# Substitutions in a minibinder against an arsenical resistance operon repressor

The target is the arsenical resistance operon repressor from Bacillota, or a domain of it: MNNADLIFKALSDPIRLDILKKLYSADSVCVCELVDIFDLSQSKLSYHLKLLLSANLINKTSEGKWNFYSVNKNEISNILTYEAIKKLFL

The starting binder has 87 residues: SPGARAQLHAQLRKSHNRFAALVKMFSKLAKRQTGKKRERALSFAILLLASMKDIIKELRENGFNDLLDEKTVKYNEAAKALKEAEQ

The two are predicted to dock like this:
């Protein structure tokens, strides 16, 4: 699957758009917070995060045993206009 | 290297502060929730508190004694909040 196909797939789900919107509102978010907010099983949340990571739309960092996620604002700005970002995530 | 040591000191301080805030947040959530959502919030708080204790051990092992007293106090405060939520 090429990069454009990965990006289209990642952005074609309302749950993943809502995840991106949450990540836009914060510098980084613990996976535990995402589980609580979206009320998803860890496997379902991991699936969504994997698609976003594969499309390079989010970054993952580790602090001890905990994963933290943040939006890749530079990559998203290369794909979407600011007006689209504002409507979708801000 | 001195740069790497300074980065580790800053990272441990930051992580401990973030975990303390998350323990307090999940402790407050657990007070307002029941059933499986409450159990999940308590489980996250317990694991985050354990991570705070691990950081204190790492601060001690690296000789970052300047942070030990402050971080022990923050740990005890977070532990108290979790204990009250478990009631």
């Amino acid at each position: 699957m090429n990069n454009a196909d990965l990006i289209f797939k990642a952005l074609s789900d309302p749950i993943r758009l809502d995840i991106l919107k949450k990540l836009y509102s914060a510098d980084s978010v613990c996976v535990c917070e995402l589980v609580d907010i979206f009320d998803l099983s860890q496997s379902k949340l991991s699936y969504h995060l994997k698609l976003l990571l594969s499309a390079n739309l989010i970054n993952k960092t580790s602090e001890g045993k905990w994963n933290f996620y943040s939006v890749n604002k530079n990559e998203i700005s290369n794909i979407l206009t600011y007006e689209a970002i504002k409507k979708l995530f801000l | 290297s001195p740069g790497a040591r300074a980065q580790l000191h800053a990272q441990l301080r930051k992580s401990h502060n973030r975990f303390a805030a998350l323990v307090k947040m999940f402790s407050k959530l657990a007070k307002r929730q029941t059933g499986k959502k409450r159990e999940r919030a308590l489980s996250f708080a317990i694991l985050l508190l354990a991570s705070m204790k691990d950081i204190i051990k790492e601060l001690r092992e690296n000789g970052f004694n300047d942070l030990l007293d402050e971080k022990t106090v923050k740990y005890n405060e977070a532990a108290k909040a979790l204990k009250e939520a478990e009631q």

The site combines a helical stretch of the target, carrying C32, E33, V35 and D36, with strands carrying E63, W66 and F68. Target loops add S28, C30, D39 and K65. The binder lays its first two helices across this mix of hydrophobic and acidic side chains.

All structures and binding changes here are computational predictions, unconfirmed by measurement. Each candidate is built from and compared with the reference, the best design so far.

Candidate 1. Q: Binder L68, in helix 3, has no lasting contact with the target. Is L68→A neutral for binding? A: No, it is predicted to be beneficial, and it enters the reference. Alanine makes no lasting contact either, so the interface does not explain the gain.

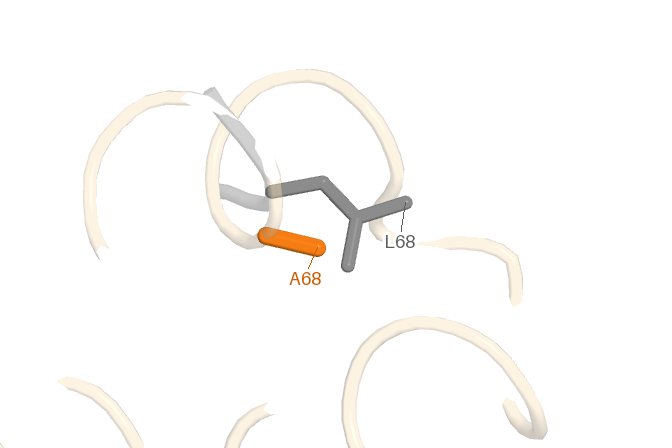
L68→A, with the old side chain gray and the new one orange; target residues, otherwise blue, are too distant to be drawn. The close-ups each come from a single predicted structure, whose polar contacts are dashed; the text goes by what most predictions agree on, which may be fewer bonds.

Candidate 2. Q: Binder S15, in helix 1, hydrogen-bonds to target E63. What does S15→R do to binding? A: It impairs predicted binding, so serine stays. Arginine lies against target E63 and forms a salt bridge with it, but that may not repay the cost of confining a long, flexible side chain.

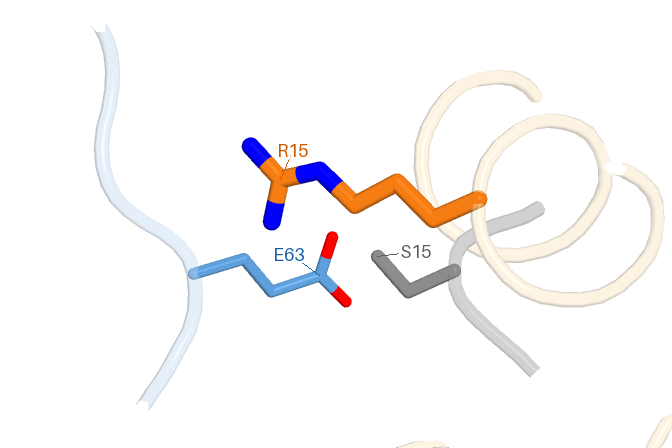
S15→R beside target E63.

Candidate 3. Q: Binder F19, in helix 1, rests on target E63, W66 and F68. Binder R40, in helix 2, touches target V35 and pairs with D39. How does F19→L/R40→M alter recognition? A: Predicted recognition worsens greatly, and the reference stands. The binder docks differently, with L19 on target I79 and M40 against target S12, D13, P14 and L17. Losing both an aromatic ring and a charge probably undermines the original fit, though neither substitution can be blamed individually.

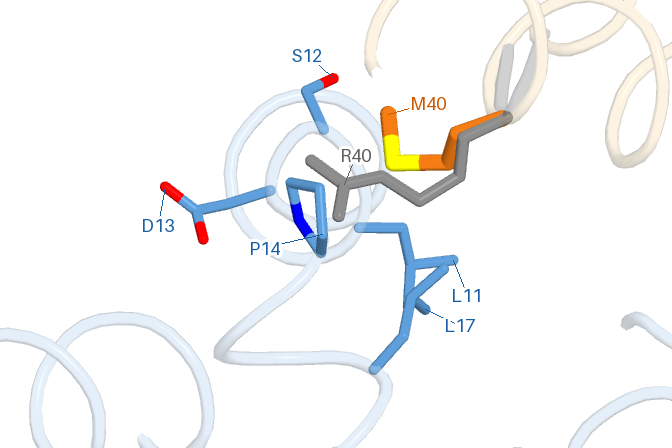
R40→M near target L11, S12, D13, P14 and L17, with the old binder laid onto the new pose.

Candidate 4. Q: In helix 2, binder R40 meets target V35 and D39, while binder F44 nestles against target C32, V35 and W66. Does R40→K/F44→Y reduce the binder's hold? A: Yes, the predicted hold is much reduced, and both are dropped. No reliable binding arrangement emerges. Lysine may pair less well, or tyrosine's hydroxyl may suit the hydrophobic patch poorly.

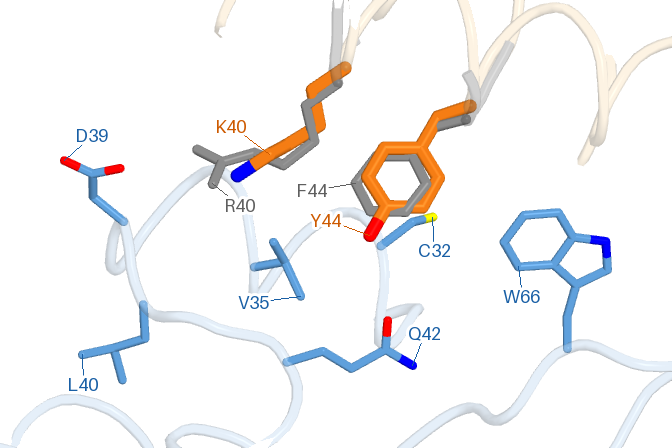
R40→K/F44→Y with target C32, V35, D39, L40, Q42 and W66.

Candidate 5. Q: Binder L47, in helix 2, leans on target W66. Is L47→Q a neutral change? A: No, it is predicted to be highly beneficial, and it joins the reference. Glutamine still leans on target W66, so the contacts leave the gain unexplained. A polar amide may suit this spot better than leucine while preserving the packing.

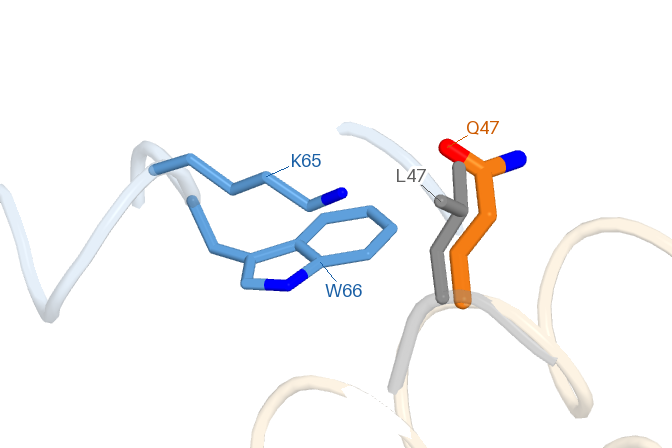
L47→Q beside target K65 and W66.

Candidate 6. Q: Binder S27, in helix 1, makes no consistent target contact. What does S27→A do to binding? A: It leaves predicted binding about the same, and the reference keeps serine. Alanine does not engage the target either, which probably explains the indifference.

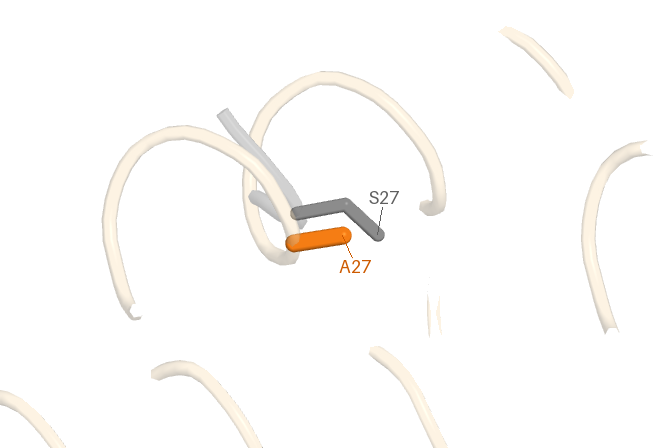
S27→A, with no target residue near enough to draw.

Candidate 7. Q: Binder L48, in helix 2, sits against target W66. How does L48→F alter recognition? A: Modelled recognition worsens sharply, so leucine stays. The ring keeps target W66 and reaches target C30 and C32, but binder L22 loses its contact with C30. The added bulk seems to crowd a neighbour.

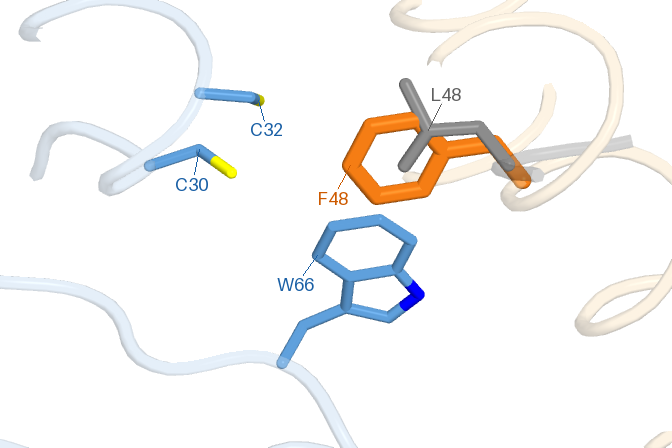
L48→F among target C30, C32 and W66.

Candidate 8. Q: Binder F19 and L48 both touch target W66, and F19 also meets target E63 and F68. Does F19→L/L48→Y loosen the hold? A: Yes, the computed hold is far weaker, and neither is kept. The binder cannot be placed with confidence. Tyrosine may crowd position 48 as phenylalanine seems to, and leucine may underfill position 19, but the effects cannot be separated.

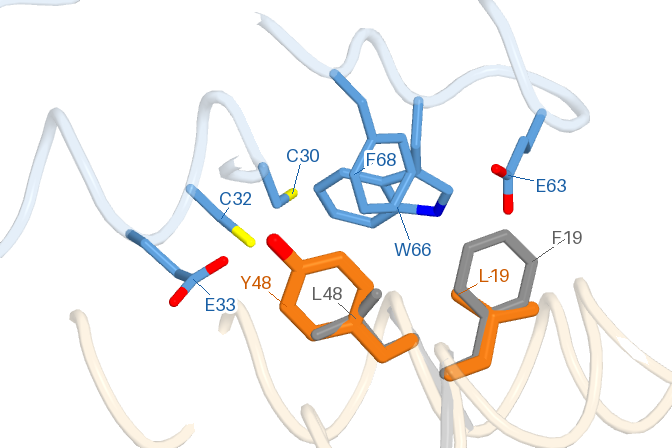
F19→L/L48→Y laid onto the earlier design's pose, with target C30, C32, E33, E63, W66 and F68.

Candidate 9. Q: In helix 2, binder K37 only grazes target D39, and binder S51 hydrogen-bonds to target W66. Is K37→N/S51→W neutral for binding? A: No, it is predicted to be very detrimental, and the reference is unchanged. The docking is too uncertain to show new contacts. Tryptophan plausibly does not fit in serine's space, although the lost lysine charge could also matter.

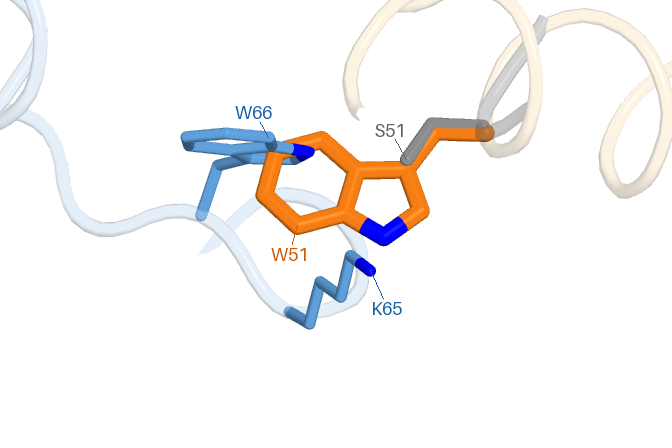
S51→W laid onto the earlier design's pose, beside target K65 and W66.

Candidate 10. Q: Binder H9, in helix 1, has no stable partner on the target. What does H9→E do to binding? A: Predicted binding is essentially unchanged, and histidine stays. Glutamate finds no partner either, so its charge is probably too remote from the acidic site to matter.

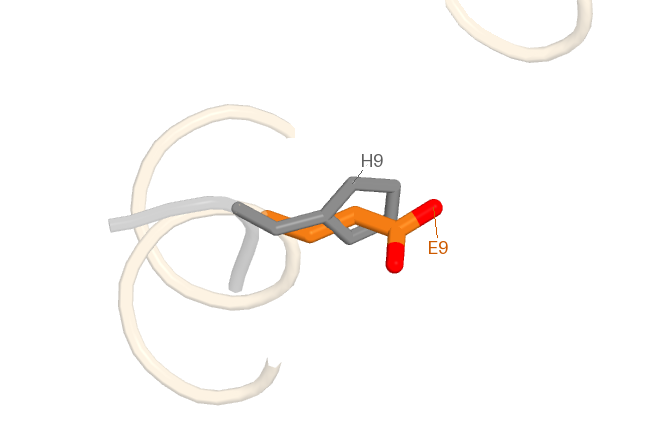
H9→E, with no target residue close enough to show.

Candidate 11. Q: Binder R32, in helix 1, has no persistent target contact, and binder Q33, in the following loop, just brushes target D36. How does R32→E/Q33→R alter recognition? A: Predicted recognition improves, and both enter the reference. Binder R33 forms a salt bridge with target D36, while binder E32 stays unengaged. The bridge is the likely reason, but this pair does not isolate it.

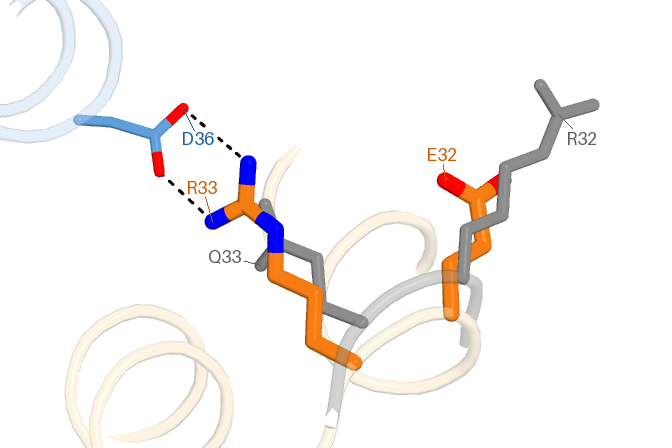
R32→E/Q33→R with target D36.

Candidate 12. Q: Binder K14, in helix 1, does not regularly touch the target. Does K14→Y reduce the hold? A: No, the expected hold is about the same, and lysine remains. Tyrosine skims target E63, and binder R18 gains a hydrogen bond to the backbone of target S28. These additions appear too marginal to matter.

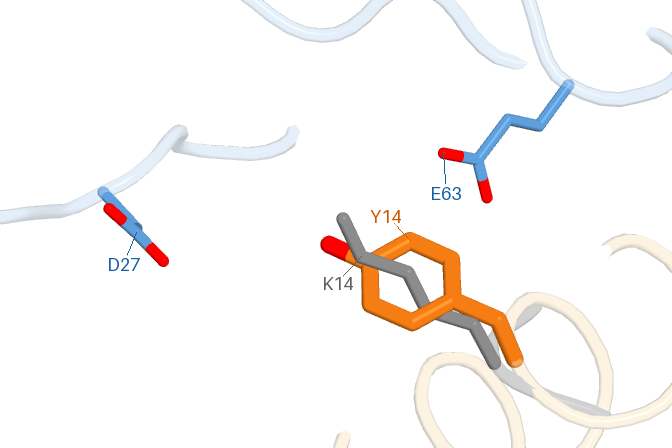
K14→Y near target D27 and E63.

Candidate 13. Q: Binder F19 covers target E63, W66 and F68, and binder R40 engages target V35 and D39. Is F19→W/R40→H a neutral change? A: No, it is computed to be strongly detrimental, and both are discarded. Tryptophan retains phenylalanine's partners and adds target G64, whereas histidine makes no lasting contact. The lost salt bridge is a plausible cause, though the larger ring may contribute.

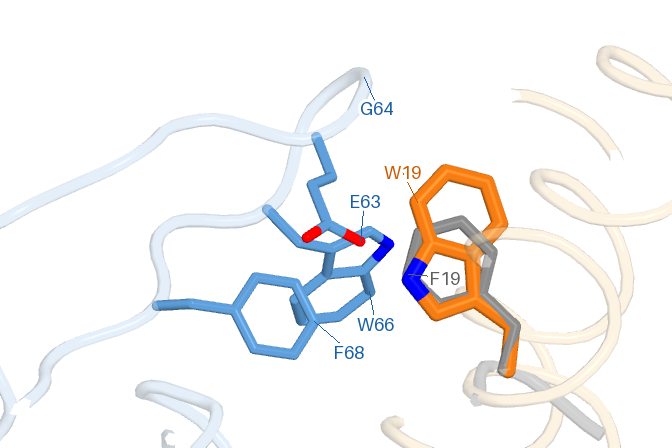
F19→W with target E63, G64, W66 and F68.

Candidate 14. Q: Binder F26, in helix 1, lies against target C32 and D36. What does F26→Y do to binding? A: It impairs predicted binding, so phenylalanine stays. Tyrosine keeps that packing and hydrogen-bonds to the backbone of target C32 and E33, while binder R40 gains a salt bridge to target D36. These contacts do not explain the loss; perhaps stripping water from the hydroxyl costs more than its bonds return.

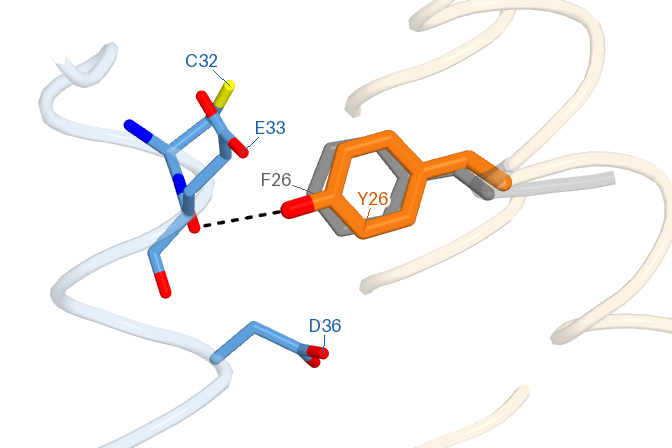
F26→Y beside target C32, E33 and D36.

Candidate 15. Q: Binder loop residue R33 forms a salt bridge with target D36. How does R33→H alter recognition? A: Modelled recognition worsens, and arginine is retained. Shorter and mostly uncharged, histidine loses the contact, and binder R40 pairing with target D36 apparently fails to compensate. This supports a real contribution from R33.

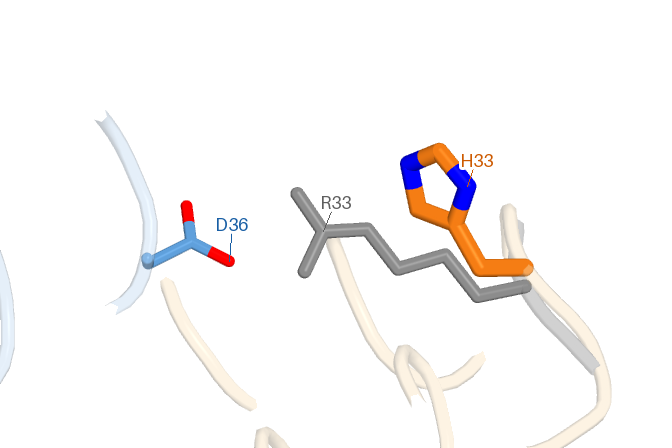
R33→H near target D36.

Candidate 16. Q: Binder L48 still rests on target W66 in a reference that now carries R32→E/Q33→R. Does L48→F reduce the hold here? A: Yes, the predicted hold is reduced, and leucine stays. The ring again touches target C30, C32 and W66, and binder L22 again loses target C30, consistent with crowding. Binder M25 now meets target E33, which may help make this loss smaller than in candidate 7.

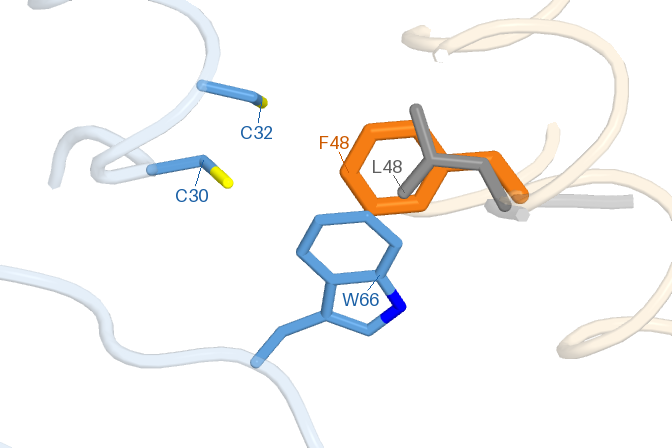
L48→F with target C30, C32 and W66.

The best design is candidate 11, which carries R32→E/Q33→R/L47→Q/L68→A and is predicted to bind far better than the start, with a confidently modelled interface.

Its sequence is: SPGARAQLHAQLRKSHNRFAALVKMFSKLAKERTGKKRERALSFAIQLLASMKDIIKELRENGFNDLADEKTVKYNEAAKALKEAEQ

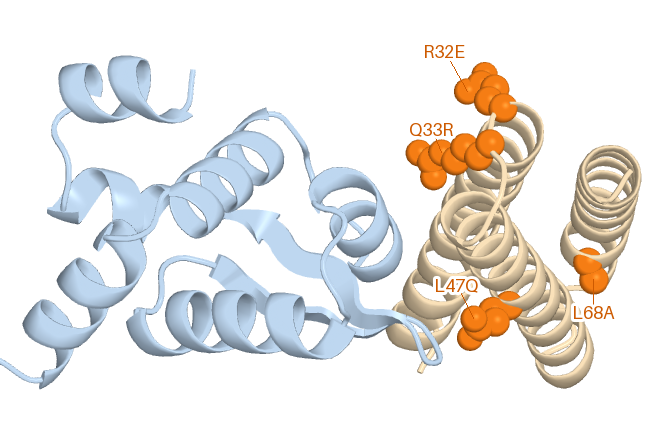
The final complex, with the target pale blue, the binder pale orange and side chains that differ from the start as orange spheres.

For this target, the predictions favor a closely fitted hydrophobic centre. Binder F19 covers target E63, W66 and F68, binder F26 and F44 meet target C32, and binder L22 and L48 rest on target C30 and W66 respectively. Neutral polar residues border them: binder S15 and S51 hydrogen-bond to target E63 and W66, and in the final model binder Q47 touches target W66 while hydrogen-bonding to target K65. Arginines complement the acids, with binder R18, R33 and R40 pairing with target E63, D36 and D39 respectively.

The predictions disfavor aromatic bulk at binder position 48, arginine at 15, tyrosine at 26 and histidine at 33. They also suggest keeping binder F19, R40, F44 and S51, although these are only changed in paired substitutions. Extra contacts alone are a poor guide, since several candidates gain them and are still predicted to bind less well.